The target is NrdH-redoxin from Bacillota, whose residues are written without a prefix: MAHKVEVYVQPGCADCRQAEEFLRELGIPFESYDVTADPEAYDRLVNRYESRVTATVVIDGQVFRGFGRNREAIARALQD

The starting antibody Fv has heavy (H:) and light (L:) chains, each numbered sequentially: VH: DVQLKQSGPGLVQPSQSLSITCTVSGFSLTDYDVHWVRQSPGKGLEWLGVIDLYGETYYNAAFISRLTISKDNSKSQVFFKMNSLQANDTGIYYCGREDSVDLEAYWGQGTSVTVSS VL: DIQMTQTTSSLSASLGDRVTISCRASQDILDFLNWYQQKPDGTVKLLIYYADDLISGVPSRFSGSGSGTDYSLTISNLEQEDIATYFCQQNFGRPYTFGGGTKLEIK

A model of the two together, with the target as the first chain:
Amino acid sequence: MAHKVEVYVQPGCADCRQAEEFLRELGIPFESYDVTADPEAYDRLVNRYESRVTATVVIDGQVFRGFGRNREAIARALQD
Amino acid sequence: DVQLKQSGPGLVQPSQSLSITCTVSGFSLTDYDVHWVRQSPGKGLEWLGVIDLYGETYYNAAFISRLTISKDNSKSQVFFKMNSLQANDTGIYYCGREDSVDLEAYWGQGTSVTVSS
Amino acid sequence: DIQMTQTTSSLSASLGDRVTISCRASQDILDFLNWYQQKPDGTVKLLIYYADDLISGVPSRFSGSGSGTDYSLTISNLEQEDIATYFCQQNFGRPYTFGGGTKLEIK
């Protein structure tokens, strides 16, 4: 089952790099948005998803604020 | 309760190395980044670098040639080593944990370092 | 590197006053701006994250505001324990950088 996966990132963010690497290793397609260079992505992060954290992972509209701390929950969400 | 306790020498001779151990309790080093900051009379507060929850390090470019940060997760210890100290490296060195998700921050008590000229 | 400027290096005020400390970034930092308190004994405490999010346990008389390049920390009803140096810090891009600090003294 294909998921809609978005990752909200900023340069120099280790958690962001690990989130992207995790998704790539699993073969999960995702969109990556640099919130420091993309004003619309920044607006979605803050106003739509009510987050200020990078990395923020969004899976089918479910928001995970932080990757490393949510690794198991993210993996579970991708298995459905 | 979250604590970061710092150890290390306070007086250092020029050209010598500074070693500080930051021992943490109340949290796991696999869950949080640990940052290093110093305060000096002439330069105020400077961010020196970070070791992230995965063990990867990032350094301020001004210090990268002489700074090494490492950790031992099982001992709850973060290690700071800076080589070739000069008089302008005199200051107070802090380790700190920040967590923007939970809006928490904790700093160690600081290690006062004097580099005698 | 992103420069953070606190043009007021020292500020005197009376107990009960409202004071405002300013901080300017050399570029838009998108609210990636924190405020730190350093007490005279050297202890450092984060007060505000993301420009206006108050850290748990920090008194509600502290507040942050601003956006873009211009940010402020406001202390209402100043108390003796608020004697400290206040620093802004950006975490928009590495290296993370601090303002020069504003030392707050009680008259």

Nothing here has been measured, and all structures and effects on binding are a model's predictions.

The first mutant is L:L30→F + L:D53→N. In CDR-L1, L:L30 rests against T36 and Y42 and hydrogen-bonds to Y42 through its backbone, while L:D53 in CDR-L2 forms a salt bridge with R52. The pair is predicted to make the Fv bind far worse. No reliable complex emerges, so the bulkier ring, the lost charge or both could be responsible. The starting sequence remains the working design.

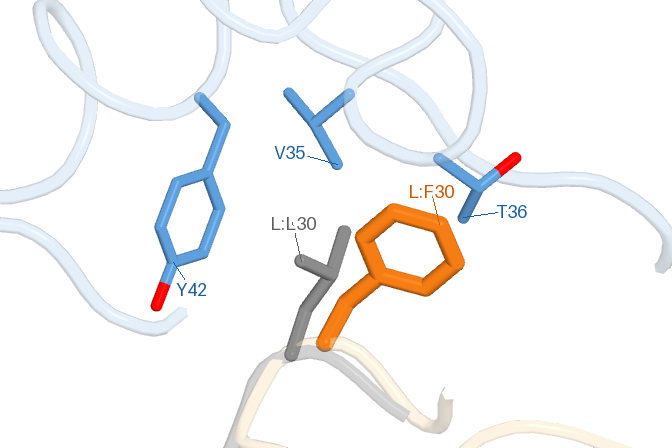
L:L30→F beside V35, T36 and Y42, with the old side chain gray, the new one orange and target residues blue. The close-ups each come from a single predicted structure, whose polar contacts are dashed; the text counts only contacts that most of the models share.

In H:T30→I + L:Y50→F, the CDR-H1 threonine has no lasting contact, whereas the CDR-L2 tyrosine lies against R52 and hydrogen-bonds with it. For this binder, the combination is predicted to help binding. L:F50 packs against Y42 and V46 as well as R52, H:I30 stays unengaged, and H:Y58 loses touch with A14 and R17. A ring without a hydroxyl may sit more comfortably against this largely nonpolar patch, although the two substitutions are not separated here. Both enter the working design.

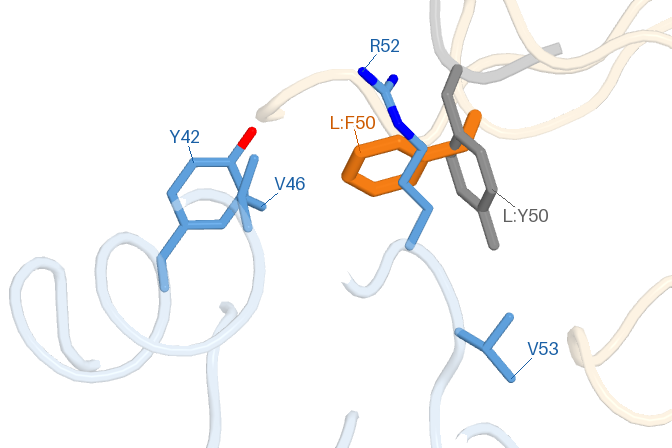
L:Y50→F with Y42, V46, R52 and V53.

H:L53→V + L:F50→P changes a CDR-H2 leucine that now has no stable contact, together with the ring lying against Y42, V46 and R52. The modelled binder probably holds the target far less tightly. The pose shifts, H:V53 meets R17, and L:P50 retains only R52. New contacts elsewhere, including a salt bridge from L:D31 to R52, come with the loss of those from L:L30 to T36 and L:D53 to R52. Proline may be too short and restrictive to replace the ring, and the mutant is set aside.

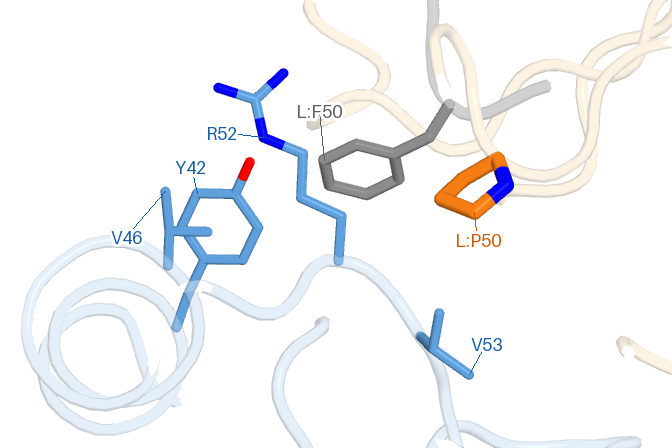
L:F50→P with Y42, V46, R52 and V53.

H:L53→F + L:F50→L + L:R94→I alters the same two positions and a CDR-L3 arginine that hydrogen-bonds to the backbone of G12. With these substitutions, the binder is expected to bind far less tightly. The complex cannot be modelled with confidence, leaving no contacts from which to assign blame. None of the three is kept.

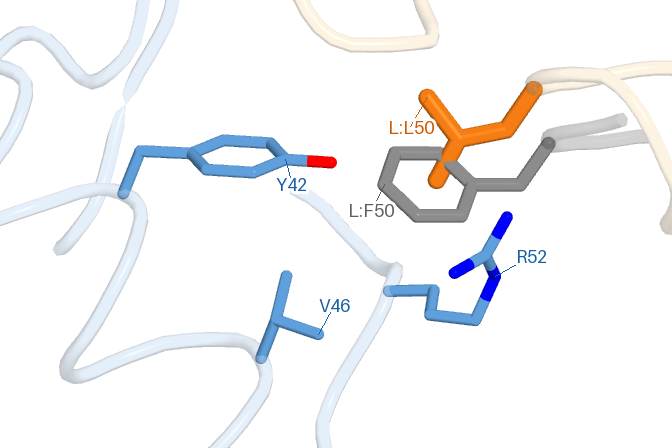
L:F50→L with Y42, V46 and R52.

H:E98→D + L:D53→E exchanges acids at a CDR-H3 position with no persistent contact and at a light-chain position that packs and pairs with R52. The resulting binder is predicted to be comparable to the working design, which is retained. H:D98 remains unengaged and L:E53 preserves the salt bridge, suggesting that R52 accepts a carboxylate on either length of side chain.

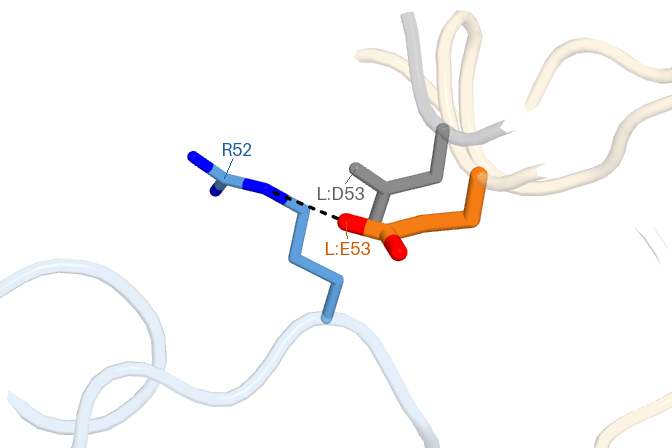
L:D53→E with R52.

H:L53→G removes the side chain of a leucine that has no steady partner on the target. The prediction is that it makes the Fv bind no differently. Glycine finds no partner either, so the side chain seems dispensable in this pose. The working design keeps its leucine.

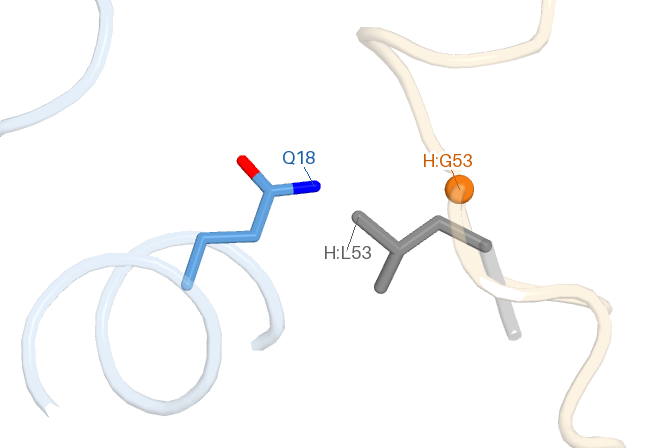
H:L53→G with Q18.

H:D33→Q + H:Y58→M + L:R94→I replaces two heavy-chain residues lacking stable contacts, in CDR-H1 and CDR-H2, and the arginine bonded to the G12 backbone. For this binder, the set is computed to help binding. In a shifted pose, H:M58 lies along G12, C13, A14 and R17, L:I94 packs against G12, and H:Q33 grazes A14 and D15. H:D52 also reaches Q18, while L:D31 loses its bond to Y42 and L:F50 leaves V46. Nonpolar side chains plausibly suit the small residues around C13, and removing an acid near D15 may help, but no single substitution can be credited. All three are carried forward.

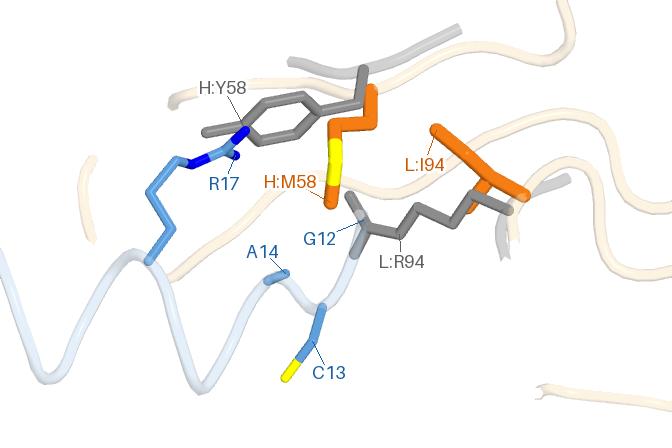
H:Y58→M + L:R94→I with G12, C13, A14 and R17, the old binder superimposed on the new pose.

H:L53→S + H:Y54→G trims neighbouring CDR-H2 residues, of which the leucine brushes Q18 and R71 and the tyrosine packs against Q18. The binder probably holds the target about as tightly in the model. H:S53 only skims G68 and H:G54 only skims Q18, but H:D31 gains a backbone-to-backbone hydrogen bond with R69, H:D52 meets A14, and L:F50 regains V46. These gains may offset the missing ring. The working design is unchanged.

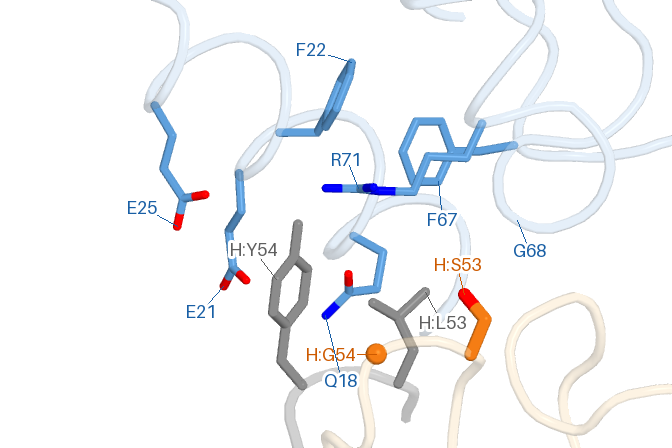
H:L53→S + H:Y54→G with nearby residues including Q18, G68 and R71.

H:D102→S takes away a CDR-H3 carboxylate that forms a salt bridge with R69. With serine there, the binder is expected to bind just as tightly. H:S102 makes no lasting contact, while H:L53 gains a backbone bond to Q18, L:F32 reaches V35, and L:F50 reaches V46. The salt bridge either contributes little or is compensated by these adjustments. Aspartate stays in the working design.

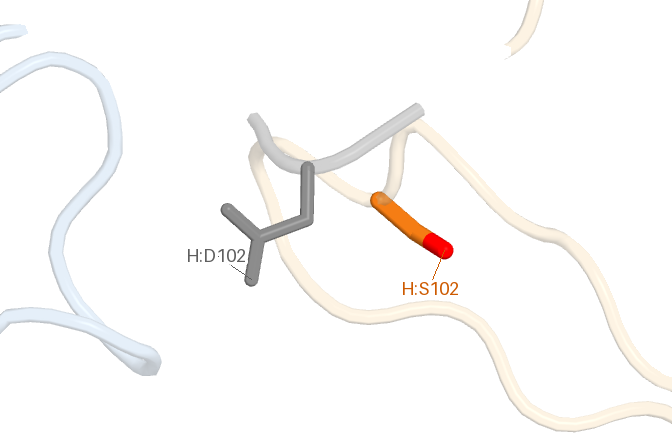
H:D102→S, with the old binder superimposed on the new pose and no target residue near enough to be drawn.

L:D31→E + L:D52→V + L:N91→G touches every light-chain CDR. L:D31 is in marginal contact with Y42, L:D52 pairs with R52, and the backbone of L:N91 hydrogen-bonds to Q10. This mutant is predicted to be a weaker binder than the working design and is dropped. L:E31 gains a hydrogen bond to Y42 and L:G91 keeps the bond to Q10, but L:V52 makes no stable contact and L:D53 stops packing against R52. A looser hold on the arginine is a plausible cause, though greater flexibility at L:G91 could also contribute.

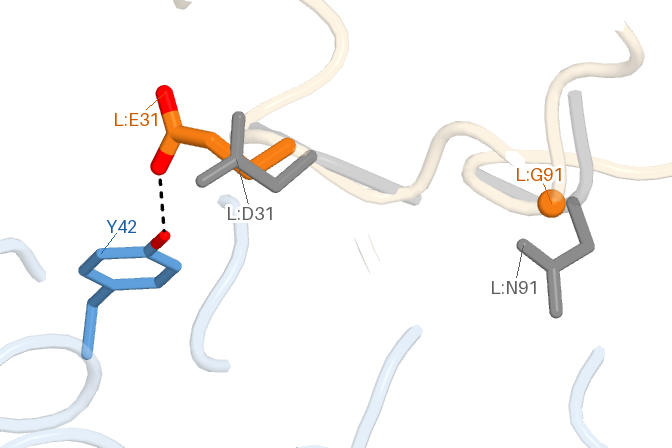
L:D31→E + L:N91→G with Y42.

In H:D31→T + L:F32→W + L:F92→L, the aspartate lightly touches R71, L:F32 packs against Q10, and L:F92 packs against T36 while bonding to Q10 through its backbone. The changes are predicted to make the Fv bind worse. H:T31 grazes G68 and R69, L:L92 preserves its predecessor's contacts, and L:W32 spreads across Q10, L45, R52, V53 and T54. The contacts do not explain the decline, and they show that a broader footprint need not mean a better design. The mutant is not adopted.

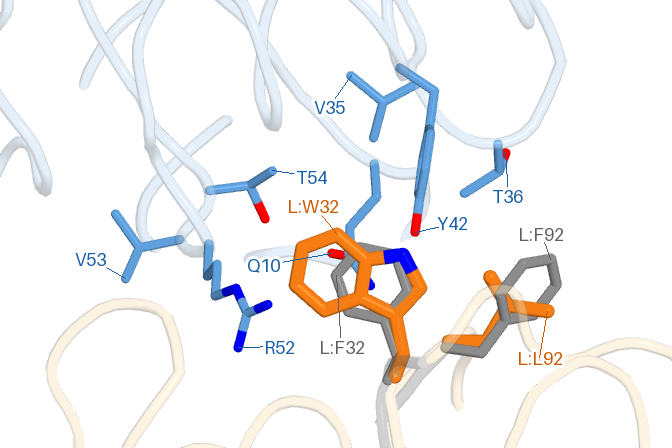
L:F32→W + L:F92→L with nearby residues including Q10, T36, R52, V53 and T54.

L:F50→Y restores the original hydroxyl to the ring that now packs against Y42 and R52. For this binder, the reversion is predicted to hinder binding. L:Y50 still lies against R52, but its packing on Y42 gives way to a hydrogen bond, which may not repay the cost of taking the hydroxyl out of water. As a single substitution, this directly supports phenylalanine, which is retained.

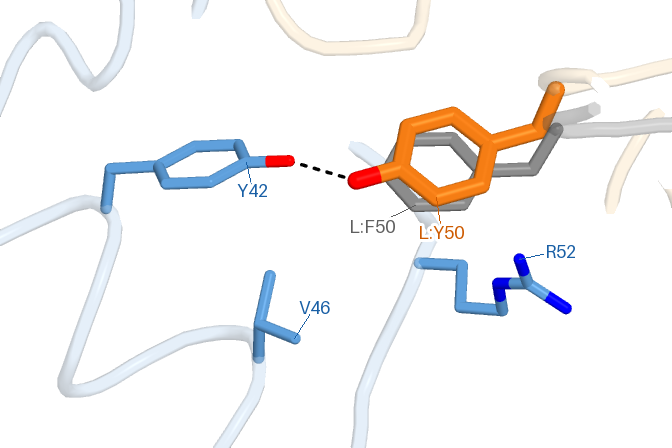
L:F50→Y with Y42, V46 and R52.

L:F50→E puts an acid in place of the same ring against Y42 and R52. The modelled binder probably holds the target far less tightly, and no dependable pose is found. Although R52 is positively charged, this position appears to need a broad nonpolar face, and another carboxylate might also be repelled by L:D52 and L:D53. Phenylalanine again stays.

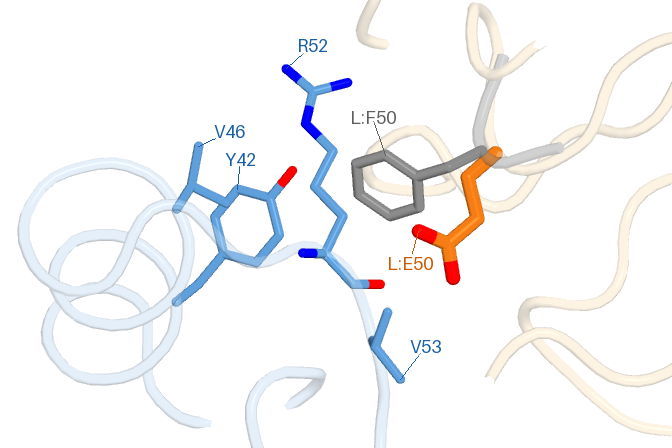
L:F50→E with Y42, V46, R52 and V53.

H:L53→G is now made in a working design carrying H:Q33, H:M58 and L:I94, where the leucine brushes Q18 and R71. With glycine there, the binder is expected to bind more tightly. The backbones of H:G53 and H:I30 hydrogen-bond to Q18, H:Y32 packs against R69, and H:Q33 settles on A14, while H:D52 loses its packing on Q18 and H:E56 its salt bridge to R17. Removing the side chain probably lets the loops close around Q18. The same substitution was neutral before the pose shifted, so its value seems to depend on its surroundings. It joins the working design.

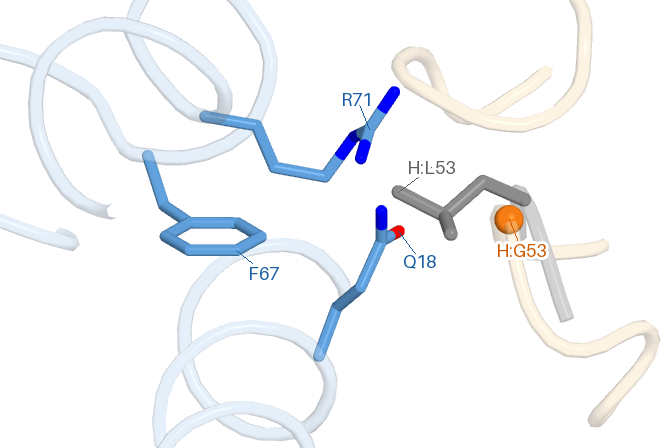
H:L53→G with Q18, F67 and R71.

H:G53→S + H:Y54→N + L:F92→T changes the glycine bonded to Q18, the L:F92 ring on T36, and a tyrosine that now lies along Q18, E21, F22 and E25 and hydrogen-bonds to E25. The result is predicted to be a far weaker binder than the working design. H:S53 bonds to Q18 and H:N54 to Q18 and R71, but most of the tyrosine's packing is gone, and L:T92 keeps only the backbone bond to Q10. The links from H:I30 to Q18, H:D31 to R71 and H:Q33 to A14 also lapse, and H:E56 regains R17 while coming close to the like-charged E21. Small polar groups apparently cannot replace the aromatic surfaces in this pose, though their separate effects are unknown. The mutant is discarded.

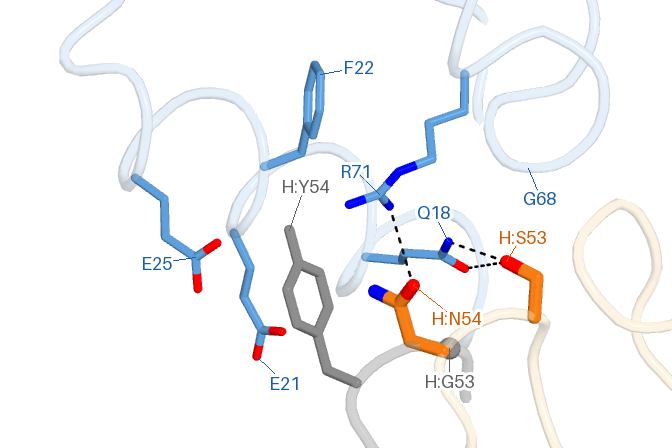
H:G53→S + H:Y54→N with nearby residues including Q18, E21, F22, E25 and R71.

H:D52→S + L:F32→S removes a salt bridge to R17 and a ring that packs against Q10 and V35. The pair is predicted to make the Fv bind far worse, and no credible complex is obtained. Each chain may have lost an anchor, but the two losses cannot be weighed separately. Neither serine is kept.

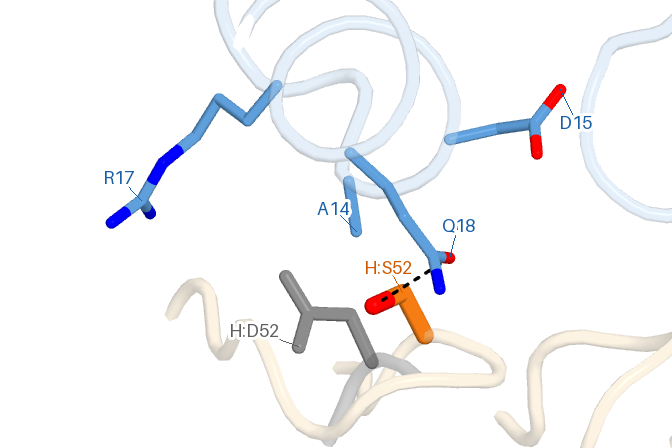
H:D52→S with A14, D15, R17 and Q18.

In H:Y32→M + H:T57→L + H:V101→T, the tyrosine rests on R69, the threonine just reaches R17, and the CDR-H3 valine packs against V53 and R65. For this binder, the set is computed to be roughly neutral for binding. H:M32 covers G68 and R69, H:L57 bonds to R17 through its backbone, and H:T101 keeps the valine's partners, as its similar shape would suggest. These positions appear tolerant as long as the packing survives. The working design stands.

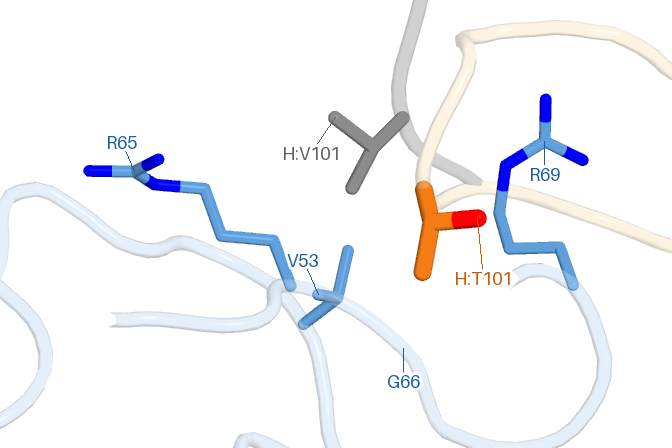
H:V101→T with V53, R65, G66 and R69.

L:L30→V + L:F50→S shortens two residues that meet Y42. The leucine also contacts T36 and bonds to Y42 through its backbone, and the phenylalanine also covers V46 and R52. In the model, the binder probably holds the target far less tightly. L:V30 keeps only its packing on Y42, and L:S50 touches only R52, to which its backbone bonds. Packing is also lost between H:Y54 and E25, H:M58 and A14, and L:D53 and R52, although H:I30 gains a backbone bond to R71. The smaller side chains likely leave the surface around Y42 poorly covered, and they are not adopted.

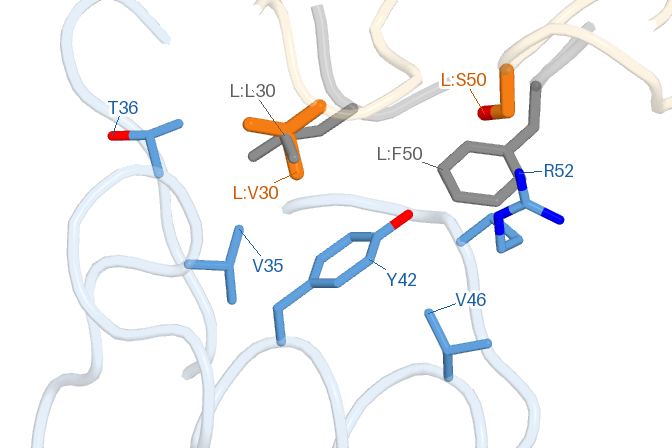
L:L30→V + L:F50→S with V35, T36, Y42, V46 and R52.

The best design overall carries H:T30→I + H:D33→Q + H:L53→G + H:Y58→M + L:Y50→F + L:R94→I. It has a confidently modelled interface and is predicted to bind far better than the starting Fv.

Its sequence is: VH: DVQLKQSGPGLVQPSQSLSITCTVSGFSLIDYQVHWVRQSPGKGLEWLGVIDGYGETMYNAAFISRLTISKDNSKSQVFFKMNSLQANDTGIYYCGREDSVDLEAYWGQGTSVTVSS VL: DIQMTQTTSSLSASLGDRVTISCRASQDILDFLNWYQQKPDGTVKLLIYFADDLISGVPSRFSGSGSGTDYSLTISNLEQEDIATYFCQQNFGIPYTFGGGTKLEIK

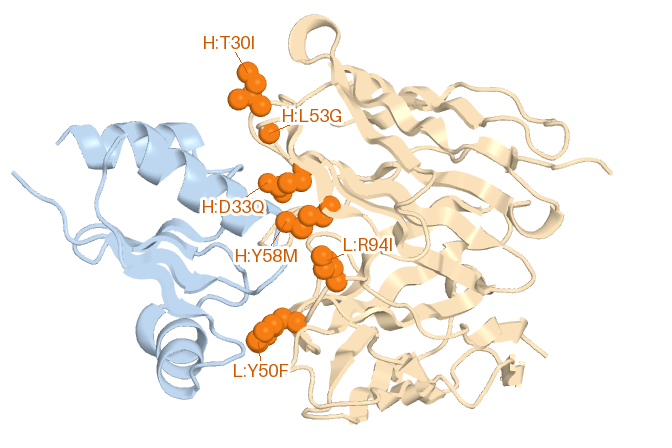
The whole final complex, with the target pale blue, the binder pale orange and the side chains that differ from the start as orange spheres.

On the light chain, the predictions favor phenylalanine at L:50, against Y42, V46 and R52. Tyrosine and glutamate each do worse there, as does every mutant containing proline, leucine or serine at that position. They also favor keeping the packing of L:L30, L:F32 and L:F92 around Q10, V35, T36 and Y42, with acids near R52, although this evidence comes from combined substitutions. Either aspartate or glutamate appears to serve at L:53.

On the heavy chain, the predictions favor glycine at H:53 in the final pose, where backbone groups engage Q18, flanked by H:D52 paired with R17 and the H:Y54 ring along the helix from Q18 to E25. Neutral H:Q33 and nonpolar H:M58 and L:I94 are favored as a group over the stretch from G12 to Q18. H:32 and H:101 allow some latitude, and the charge at H:102 seems dispensable. The changes to avoid are trading well-packed rings for small polar or charged side chains, stripping acids from beside R17 and R52, and assuming that an extra hydrogen bond or a larger side chain will improve predicted binding.